The target is a pectinesterase from an unclassified Duganella, and the sequence used here may be just one domain of it. The binder is a 125-residue nanobody, numbered sequentially rather than by an antibody scheme.

Target: MEGTVPRSFTVYKKNVAANTLVSLGGNGSATYNNYAVIVKPVIANLVVGDTLNAANWSVQGNLQPGDSLYGDRTVTIATLPSAYSGADWIRSANSSKAYTGAAQVRFTVTRNATLAVALDDRIAPAPAWLAAWTATTDTLTDDENGESRSFRIYTKPVVANTQVTLGDAGTTIYNNYLVMVK

Starting nanobody: QVQLVESGGGSVQAGGSLRLSCAASGSTSSIFNVGWFRQAPGKEREGVAALTWSGGRTYYADSVKGRFTVSLDNAKNTVYLQMNSLKPEDTALYYCAALVLSPTGSGGPDAKYYWGQGTQVTVSA

The predicted pose of the binder on its target:
């Protein structure tokens, strides 16, 4: 009596990279209800405080060399450390480098993860909000009109369902940062 | 070198409406995006609404969606914010802002924010 007695469902979950083809089989029964599929994004609740550029920000999956680095430029990623290949990430607007407000972007990381920011290597010192993170020796590079720019990767561990606020780029004259979750 | 002058602020009771205007002058052909920010006492400045200078894309903060409408009058170089169903939490100093892009040598266009002086909106319960 489905309409008068609640039924329980067992939850099975699996983490998958963005752009992964997932094939789902039958539920093993002709008598019982079919299963439901729930997709939980790794990066959720994106709010861009830099409102004039908000339309050029987006959540992306499956980070790869050749991806467009910014929503408002034709610049692409040239080299990427293998640890970040396939990562969920945020494509930012490069023009957001002009925004100096304390909260350029907010979002939620929905699982335990390493949060990473790639900062234009010409920016020194790192902005104060980033200075407390772990500066790594990893870099990524872009292809900027035949020139390559290097970005230093900073990391911070985050626990599931942490709301994150990122500040300004640290200067208005170089490139805006890139955000990755691995 | 863009100048922005806001007008249309004032006091209104909750549930009322106001229309803000932002007149742009100077090198207005260099404007890429334009919009409205607000800052309430003791709070961080927050974005409210924005659109491209060509009028194509719009953006609204979740707190104002369905109540506020941003628009552009190209002939007057004027951006409007129509504010309906106003609430006391909408009380703030409202700023017009413009994002100007300029050509550079290598490395792509530079970006710069220009700000107006602000116009006060006060919504009483």
């Amino acid at each position: 009596m489905e309409g008068t007695v609640p039924r329980s469902f067992t939850v099975y979950k699996k983490n998958v990279a963005a752009n992964t083809l997932v094939s789902l089989g039958g539920n093993g029964s002709a008598t019982y209800n079919n299963y439901a599929v729930i997709v939980k994004p790794v990066i959720a609740n994106l709010v861009v405080g830099d409102t004039l550029n908000a339309a050029n920000w987006s959540v992306q999956g499956n980070l790869q060399p050749g991806d467009s680095l910014y929503g408002d430029r034709t610049v692409t990623i040239a080299t990427l450390p293998s640890a970040y290949s396939g990562a969920d990430w945020i494509r930012s607007a490069n023009s957001s480098k002009a925004y100096t407000g304390a909260a350029q972007v907010r979002f939620t990381v929905t699982r335990n993860a390493t949060l990473a920011v790639a900062l234009d290597d010409r920016i020194a010192p790192a902005p104060a909000w980033l200075a407390a993170w772990t500066a790594t020796t990893d870099t990524l590079t872009d292809d900027e009109n035949g020139e390559s720019r290097s970005f230093r990767i900073y990391t911070k561990p985050v626990v599931a369902n942490t709301q994150v606020t990122l500040g300004d780029a640290g200067t208005t004259i170089y490139n805006n940062y890139l955000v990755m979750v691995k | 070198q863009v100048q922005l002058v806001e007008s249309g602020g004032g006091s209104v009771q909750a549930g009322g409406s106001l229309r803000l205007s932002c007149a742009a002058s100077g090198s207005t052909s260099s404007i890429f995006n334009v919009g409205w920010f607000r800052q309430a006492p003791g709070k961080e400045r927050e974005g409210v609404a924005a659109l491209t200078w060509s009028g194509g894309r719009t953006y609204y903060a979740d707190s104002v969606k369905g109540r506020f409408t941003v628009s552009l009058d190209n002939a007057k170089n004027t951006v409007y914010l129509q504010m309906n169903s106003l609430k006391p939490e909408d009380t703030a100093l409202y700023y017009c802002a413009a994002l100007v892009l300029s050509p550079t040598g290598s490395g792509g266009p530079d970006a710069k924010y220009y700000w107006g002086q602000g116009t006060q909106v006060t919504v009483s319960a």

The site combines a target loop around Thr51 and Leu52 with a short helix carrying Ser95 and Ala98, with Arg73 and Tyr99 nearby. All structures and effects on binding described here are computed, and none comes from an experiment. Mutations are always in the binder, and each mutant is made from the best design so far, called the working design.

Ser106Gly changes a CDR3 residue with no steady target contact. The mutant is predicted to perform about like the working design and is not kept. The glycine only grazes target Glu144, so the serine side chain seems to contribute little.

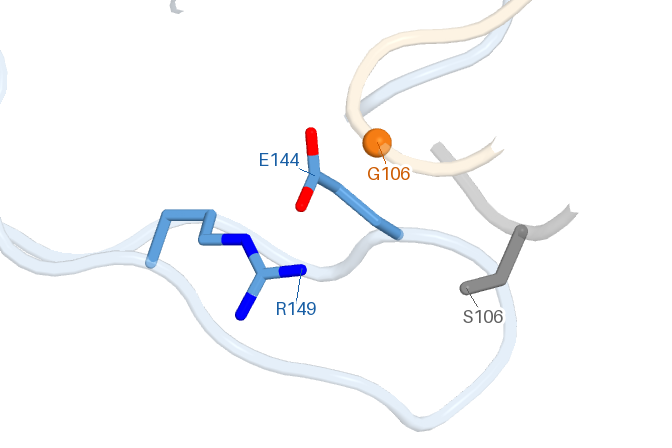
Ser106Gly near target Glu144 and Arg149, with the old binder overlaid on the new pose, the old side chain gray, the new one orange and target residues blue. Only one of the repeated predictions is pictured each time, with dashes for its possible hydrogen bonds; the text counts only contacts that most of the models share.

Tyr59Trp, Leu101Met and Ala111Arg come together. In CDR2, Tyr59 rests on target Thr51 and Ala54, while in CDR3, Leu101 brushes target Ser95 and Ala111 sits against it. Predicted binding is far worse, and the set is dropped. The model cannot place this mutant reliably. Larger side chains at 59 and 111 may crowd the interface, but their effects cannot be separated.

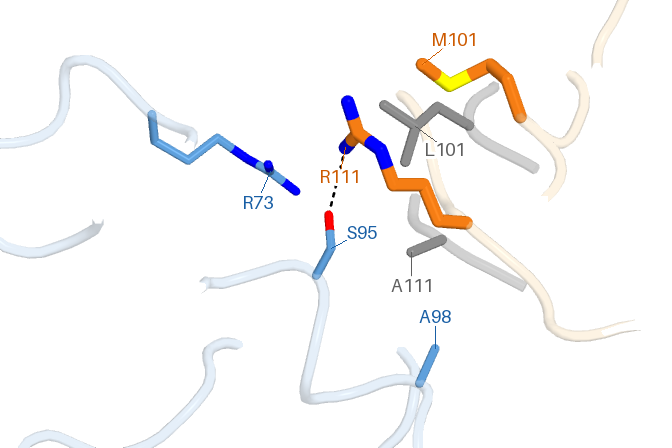
Ala111Arg and Leu101Met with target Arg73, Ser95 and Ala98.

Pro109Gln replaces a CDR3 proline that lies against target Arg73 and hydrogen bonds to it through the backbone. Predicted affinity is about unchanged, so the proline stays. The glutamine hydrogen bonds to Arg73 and its backbone bonds to target Lys97, apparently an even trade.

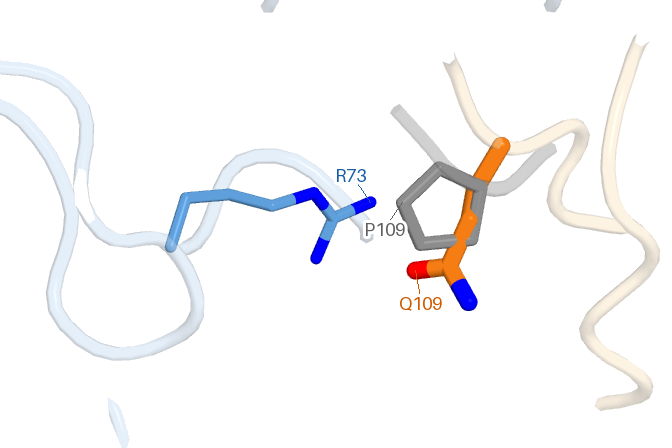
Pro109Gln with target Arg73.

Ser30Arg alters a CDR1 position without a lasting target contact. The mutant is expected to bind much like the working design and is not adopted. The arginine finds no partner either, which likely explains why its charge matters little.

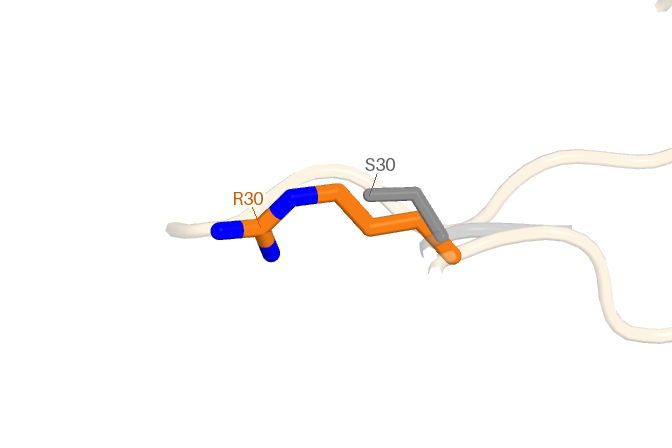
Ser30Arg, with no target residue close enough to draw.

Arg57Pro, Tyr59Lys and Gly107Ile are combined. Arg57 in CDR2 skims target Ala55 and Asn56, Tyr59 covers target Thr51 and Ala54, and Gly107 in CDR3 grazes target Glu144. The prediction is a large loss, and all three are discarded. No dependable pose emerges. Losing the aromatic ring or restricting the backbone at 57 or 107 could each be responsible.

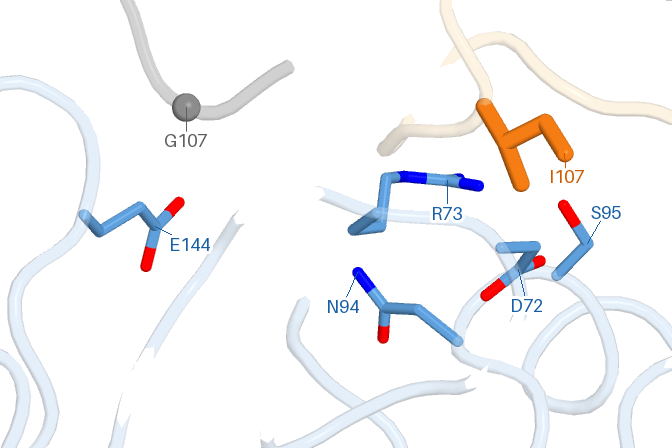
Gly107Ile, overlaid on the earlier design's pose, with target Asp72, Arg73, Asn94, Ser95 and Glu144.

Leu101Phe enlarges the residue that brushes target Ser95. Modelled affinity stays about the same, and leucine is retained. The ring makes no steady contact, and binder Pro109 no longer rests on target Arg73. Neither of the lost contacts appears to matter much.

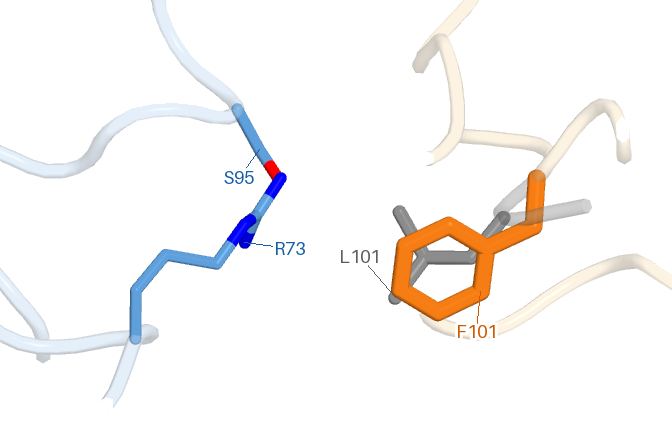
Leu101Phe with target Arg73 and Ser95.

Phe32Thr in CDR1 joins Ser106Gly and Gly108Glu in CDR3. Phe32 and Ser106 have no steady contacts, and Gly108 just reaches target Glu144. The mutant is predicted to outperform the working design by a wide margin and replaces it.

Thr32 and Gly106 make no steady contact, but Glu108 forms salt bridges with target Arg73 and Lys97, lies along Lys97 and hydrogen bonds to target Asn94. Binder Asp110 now engages target Thr172 and Ile173, and Ala111 meets Lys97. Meanwhile binder Pro109 leaves Arg73, and Leu99 eases off target Leu52. An acid between two basic side chains is a plausible source of the gain, and Ser106Gly alone was neutral, but without separate tests of the other two the credit goes to the set.

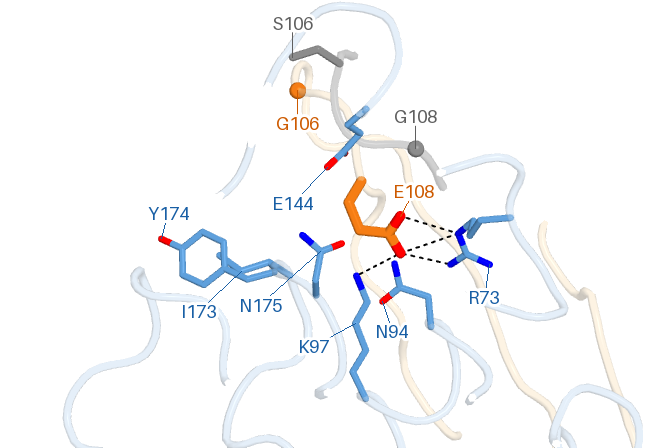
Gly108Glu and Ser106Gly with target Arg73, Asn94, Lys97, Glu144, Ile173, Tyr174 and Asn175.

Gly107Trp, Pro109Ala and Asp110Ile all fall in CDR3. Gly107 grazes target Glu144, the Pro109 backbone bonds to target Lys97, and Asp110 hydrogen bonds to target Thr172 while touching Ile173. Computed binding is worse, and the mutant is set aside.

Trp107 only skims target Glu147 and Arg149, and Ala109 keeps the backbone bond. Ile110 still touches Ile173 but loses the Thr172 bond. Binder Glu108 gives up target Arg73 and Asn94 while gaining a salt bridge to target Arg122, and binder Arg57 loses its bond to target Ala55. Together the mutations seem to disturb the loop's polar network.

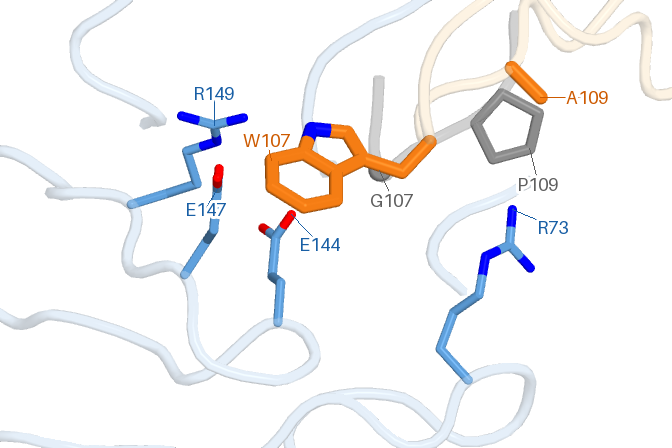
Pro109Ala and Gly107Trp with target Arg73, Glu144, Glu147 and Arg149.

Tyr113Lys replaces a CDR3 tyrosine that hydrogen bonds to target Asp50 and nestles against Asp50, Leu52, Ala98 and Tyr99. Predicted affinity falls sharply, so the tyrosine stays. The lysine forms a salt bridge with Asp50 and still touches Leu52, but misses Ala98 and Tyr99. Binder Ala97 settles against Leu52, while binder Phe37 loses target Tyr99, and Arg57 and Asp110 each lose a hydrogen bond. A charge pair apparently cannot make up for a broad ring in this largely hydrophobic patch.

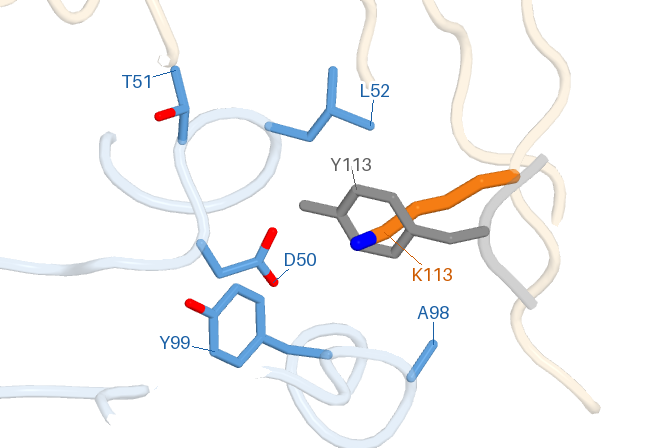
Tyr113Lys with target Asp50, Thr51, Leu52, Ala98 and Tyr99.

Ala97Trp changes a residue at the base of CDR3 that lightly contacts target Leu52. The mutant is predicted to underperform the working design badly and is rejected. Its placement is uncertain, but there is probably no room for an indole ring beside Leu52.

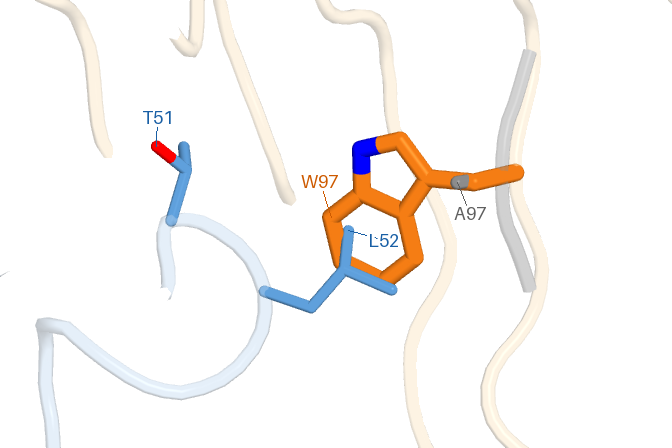
Ala97Trp, overlaid on the earlier design's pose, with target Thr51 and Leu52.

Ala50Leu, Asp110Gly and Ala111Gly are made together. Ala50 in CDR2 sits against target Thr51 and Leu52, and Asp110 holds target Thr172 and Ile173. Ala111 touches target Lys97 and shares a backbone hydrogen bond with Thr172. The computed result is a large loss, and none is kept. With no trustworthy pose, crowding at 50 and a floppier CDR3 both remain possible causes.

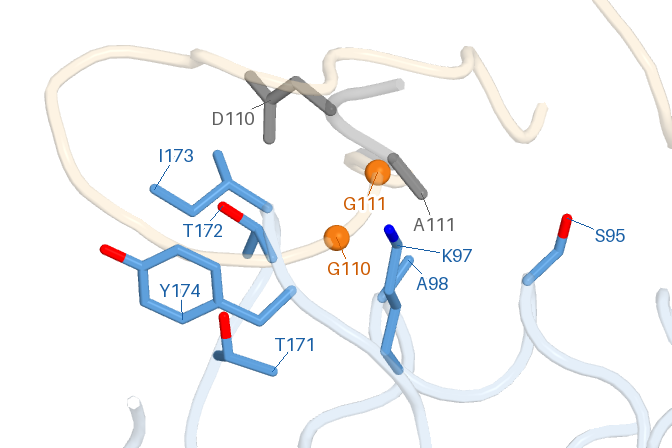
Ala111Gly and Asp110Gly, overlaid on the earlier design's pose, with target residues including Lys97, Thr172 and Ile173.

Asn33Asp, Glu108Thr and Tyr113Phe alter three hydrogen-bonding residues. Asn33 in CDR1 touches target Leu52 and bonds to its backbone, Glu108 bridges target Arg73 and Lys97, and Tyr113 bonds to target Asp50. Expected affinity drops steeply, and the working design stands. The model settles on no pose. The mutant lacks an amide donor, a bridging carboxylate and a hydroxyl, and any of these losses could matter.

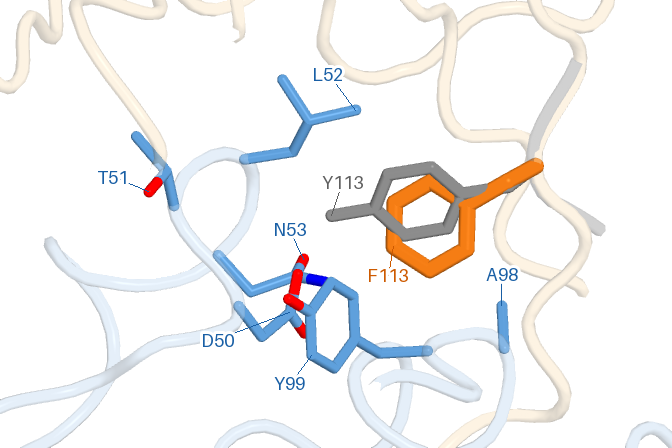
Tyr113Phe, overlaid on the earlier design's pose, with target residues including Asp50, Leu52, Ala98 and Tyr99.

Arg57Val replaces a CDR2 arginine that rests on target Ala55 and hydrogen bonds to its backbone and to Asn56. The mutant is predicted to bind better and becomes the working design. Valine makes no steady contact, and binder Tyr59 loses target Ala54, but Tyr113 gains a hydrogen bond to the backbone of target Leu52. The binder may seat slightly differently, though the contacts do not fully explain the gain.

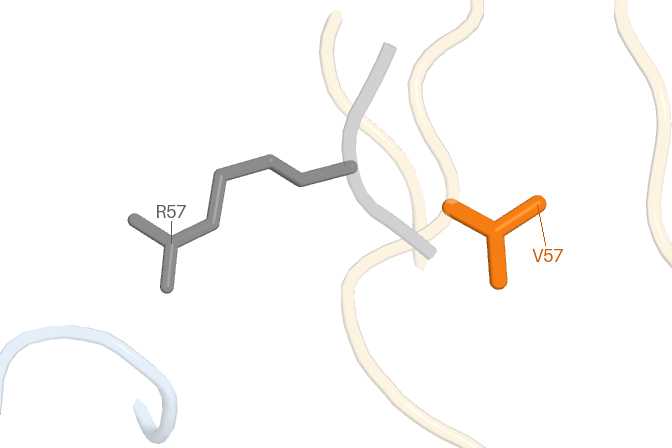
Arg57Val, with the old binder overlaid on the new pose and no target residue close enough to draw.

Asn33Asp is now paired with Leu99Ile and Gly107Leu in CDR3. Asn33 bonds to the target Leu52 backbone, Leu99 brushes target Leu52, Asn53, Ser95 and Ala98, and Gly107 grazes target Glu144. Predicted binding is far weaker, and the set is left behind. No reliable pose results. Aspartate normally cannot donate a hydrogen bond as asparagine does, but the other two mutations may also contribute.

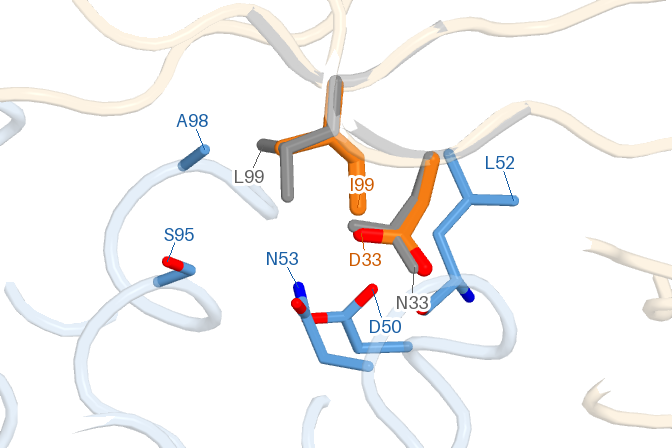
Leu99Ile and Asn33Asp, overlaid on the earlier design's pose, with target Asp50, Leu52, Asn53, Ser95 and Ala98.

Pro109Asn, Asp110Leu and Tyr113Asp replace CDR3 residues that bond, respectively, to target Lys97, to Thr172, and to Asp50 and Leu52. Modelled affinity is greatly reduced, and they are not carried forward. The pose is unresolved. Asp113 would remove the ring and put a negative charge near target Asp50, while Leu110 has no side-chain hydrogen bond to offer, so several causes are plausible.

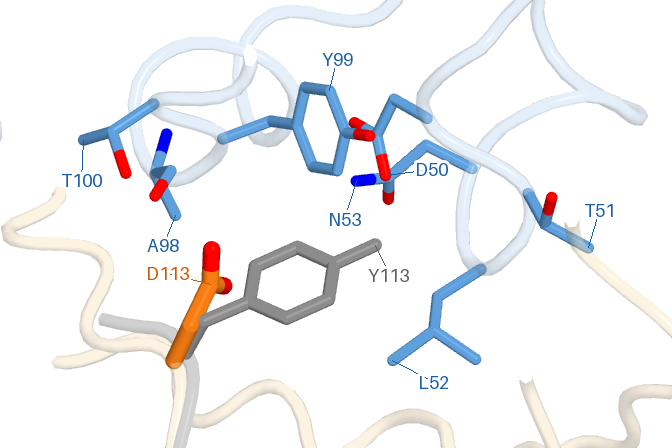
Tyr113Asp, overlaid on the earlier design's pose, with target residues including Asp50, Leu52, Ala98 and Tyr99.

Asn33Met, Glu108Asp and Tyr113Leu change the residues that hold the target's Leu52 backbone, its Arg73 and Lys97 pair, and its patch around Asp50. The mutant is predicted to fall far short of the working design and is dropped. It cannot be placed with confidence. The shorter acid may not span both basic residues, and methionine and leucine give up side-chain hydrogen bonds, but no single cause is isolated.

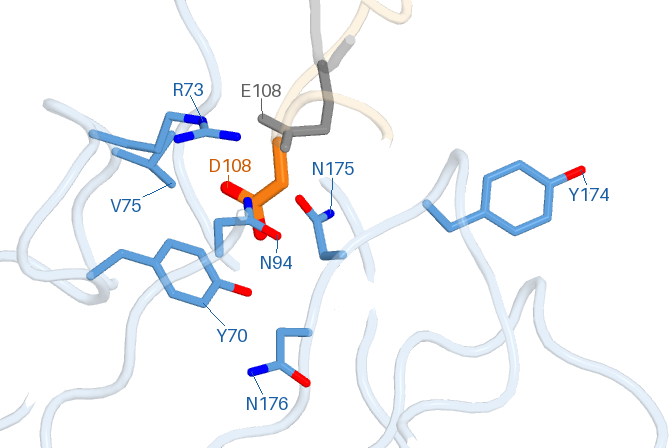
Glu108Asp, overlaid on the earlier design's pose, with target residues including Arg73, Asn94, Tyr174 and Asn175.

The best design carries Phe32Thr, Arg57Val, Ser106Gly and Gly108Glu. It has a confidently modelled interface and is predicted to bind far better than the start.

Final nanobody: QVQLVESGGGSVQAGGSLRLSCAASGSTSSITNVGWFRQAPGKEREGVAALTWSGGVTYYADSVKGRFTVSLDNAKNTVYLQMNSLKPEDTALYYCAALVLSPTGGGEPDAKYYWGQGTQVTVSA

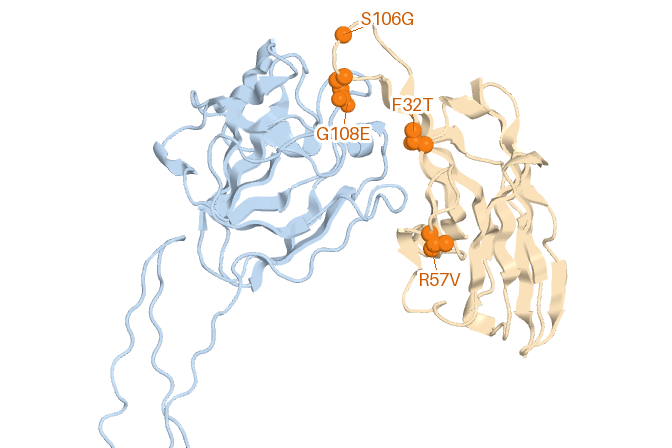
The final complex, with the target pale blue, the binder pale orange and side chains that differ from the start as orange spheres.

The predictions favor a binder that surrounds target Thr51 and Leu52 with closely fitting side chains: Phe37, Ala50, Tyr59 and Tyr113, with Asn33 bonding to the Leu52 backbone. Single mutations argue for keeping the tyrosine at 113 and a small residue at 97, and for valine over arginine at 57. Beside this patch, the models favor binder Glu108 between target Arg73 and Lys97, followed by Asp110 and the Ala111 backbone bonding to target Thr172, although this evidence comes from combined mutations. Framework Glu44 adds a salt bridge to target Arg106.

Binder positions 30, 101, 106 and 109 tolerated the single changes tried in the starting design. The predictions disfavor bulk beside target Leu52 and trading the Tyr113 ring for a charge, and less directly they warn against removing the polar groups at binder positions 33, 108 and 110.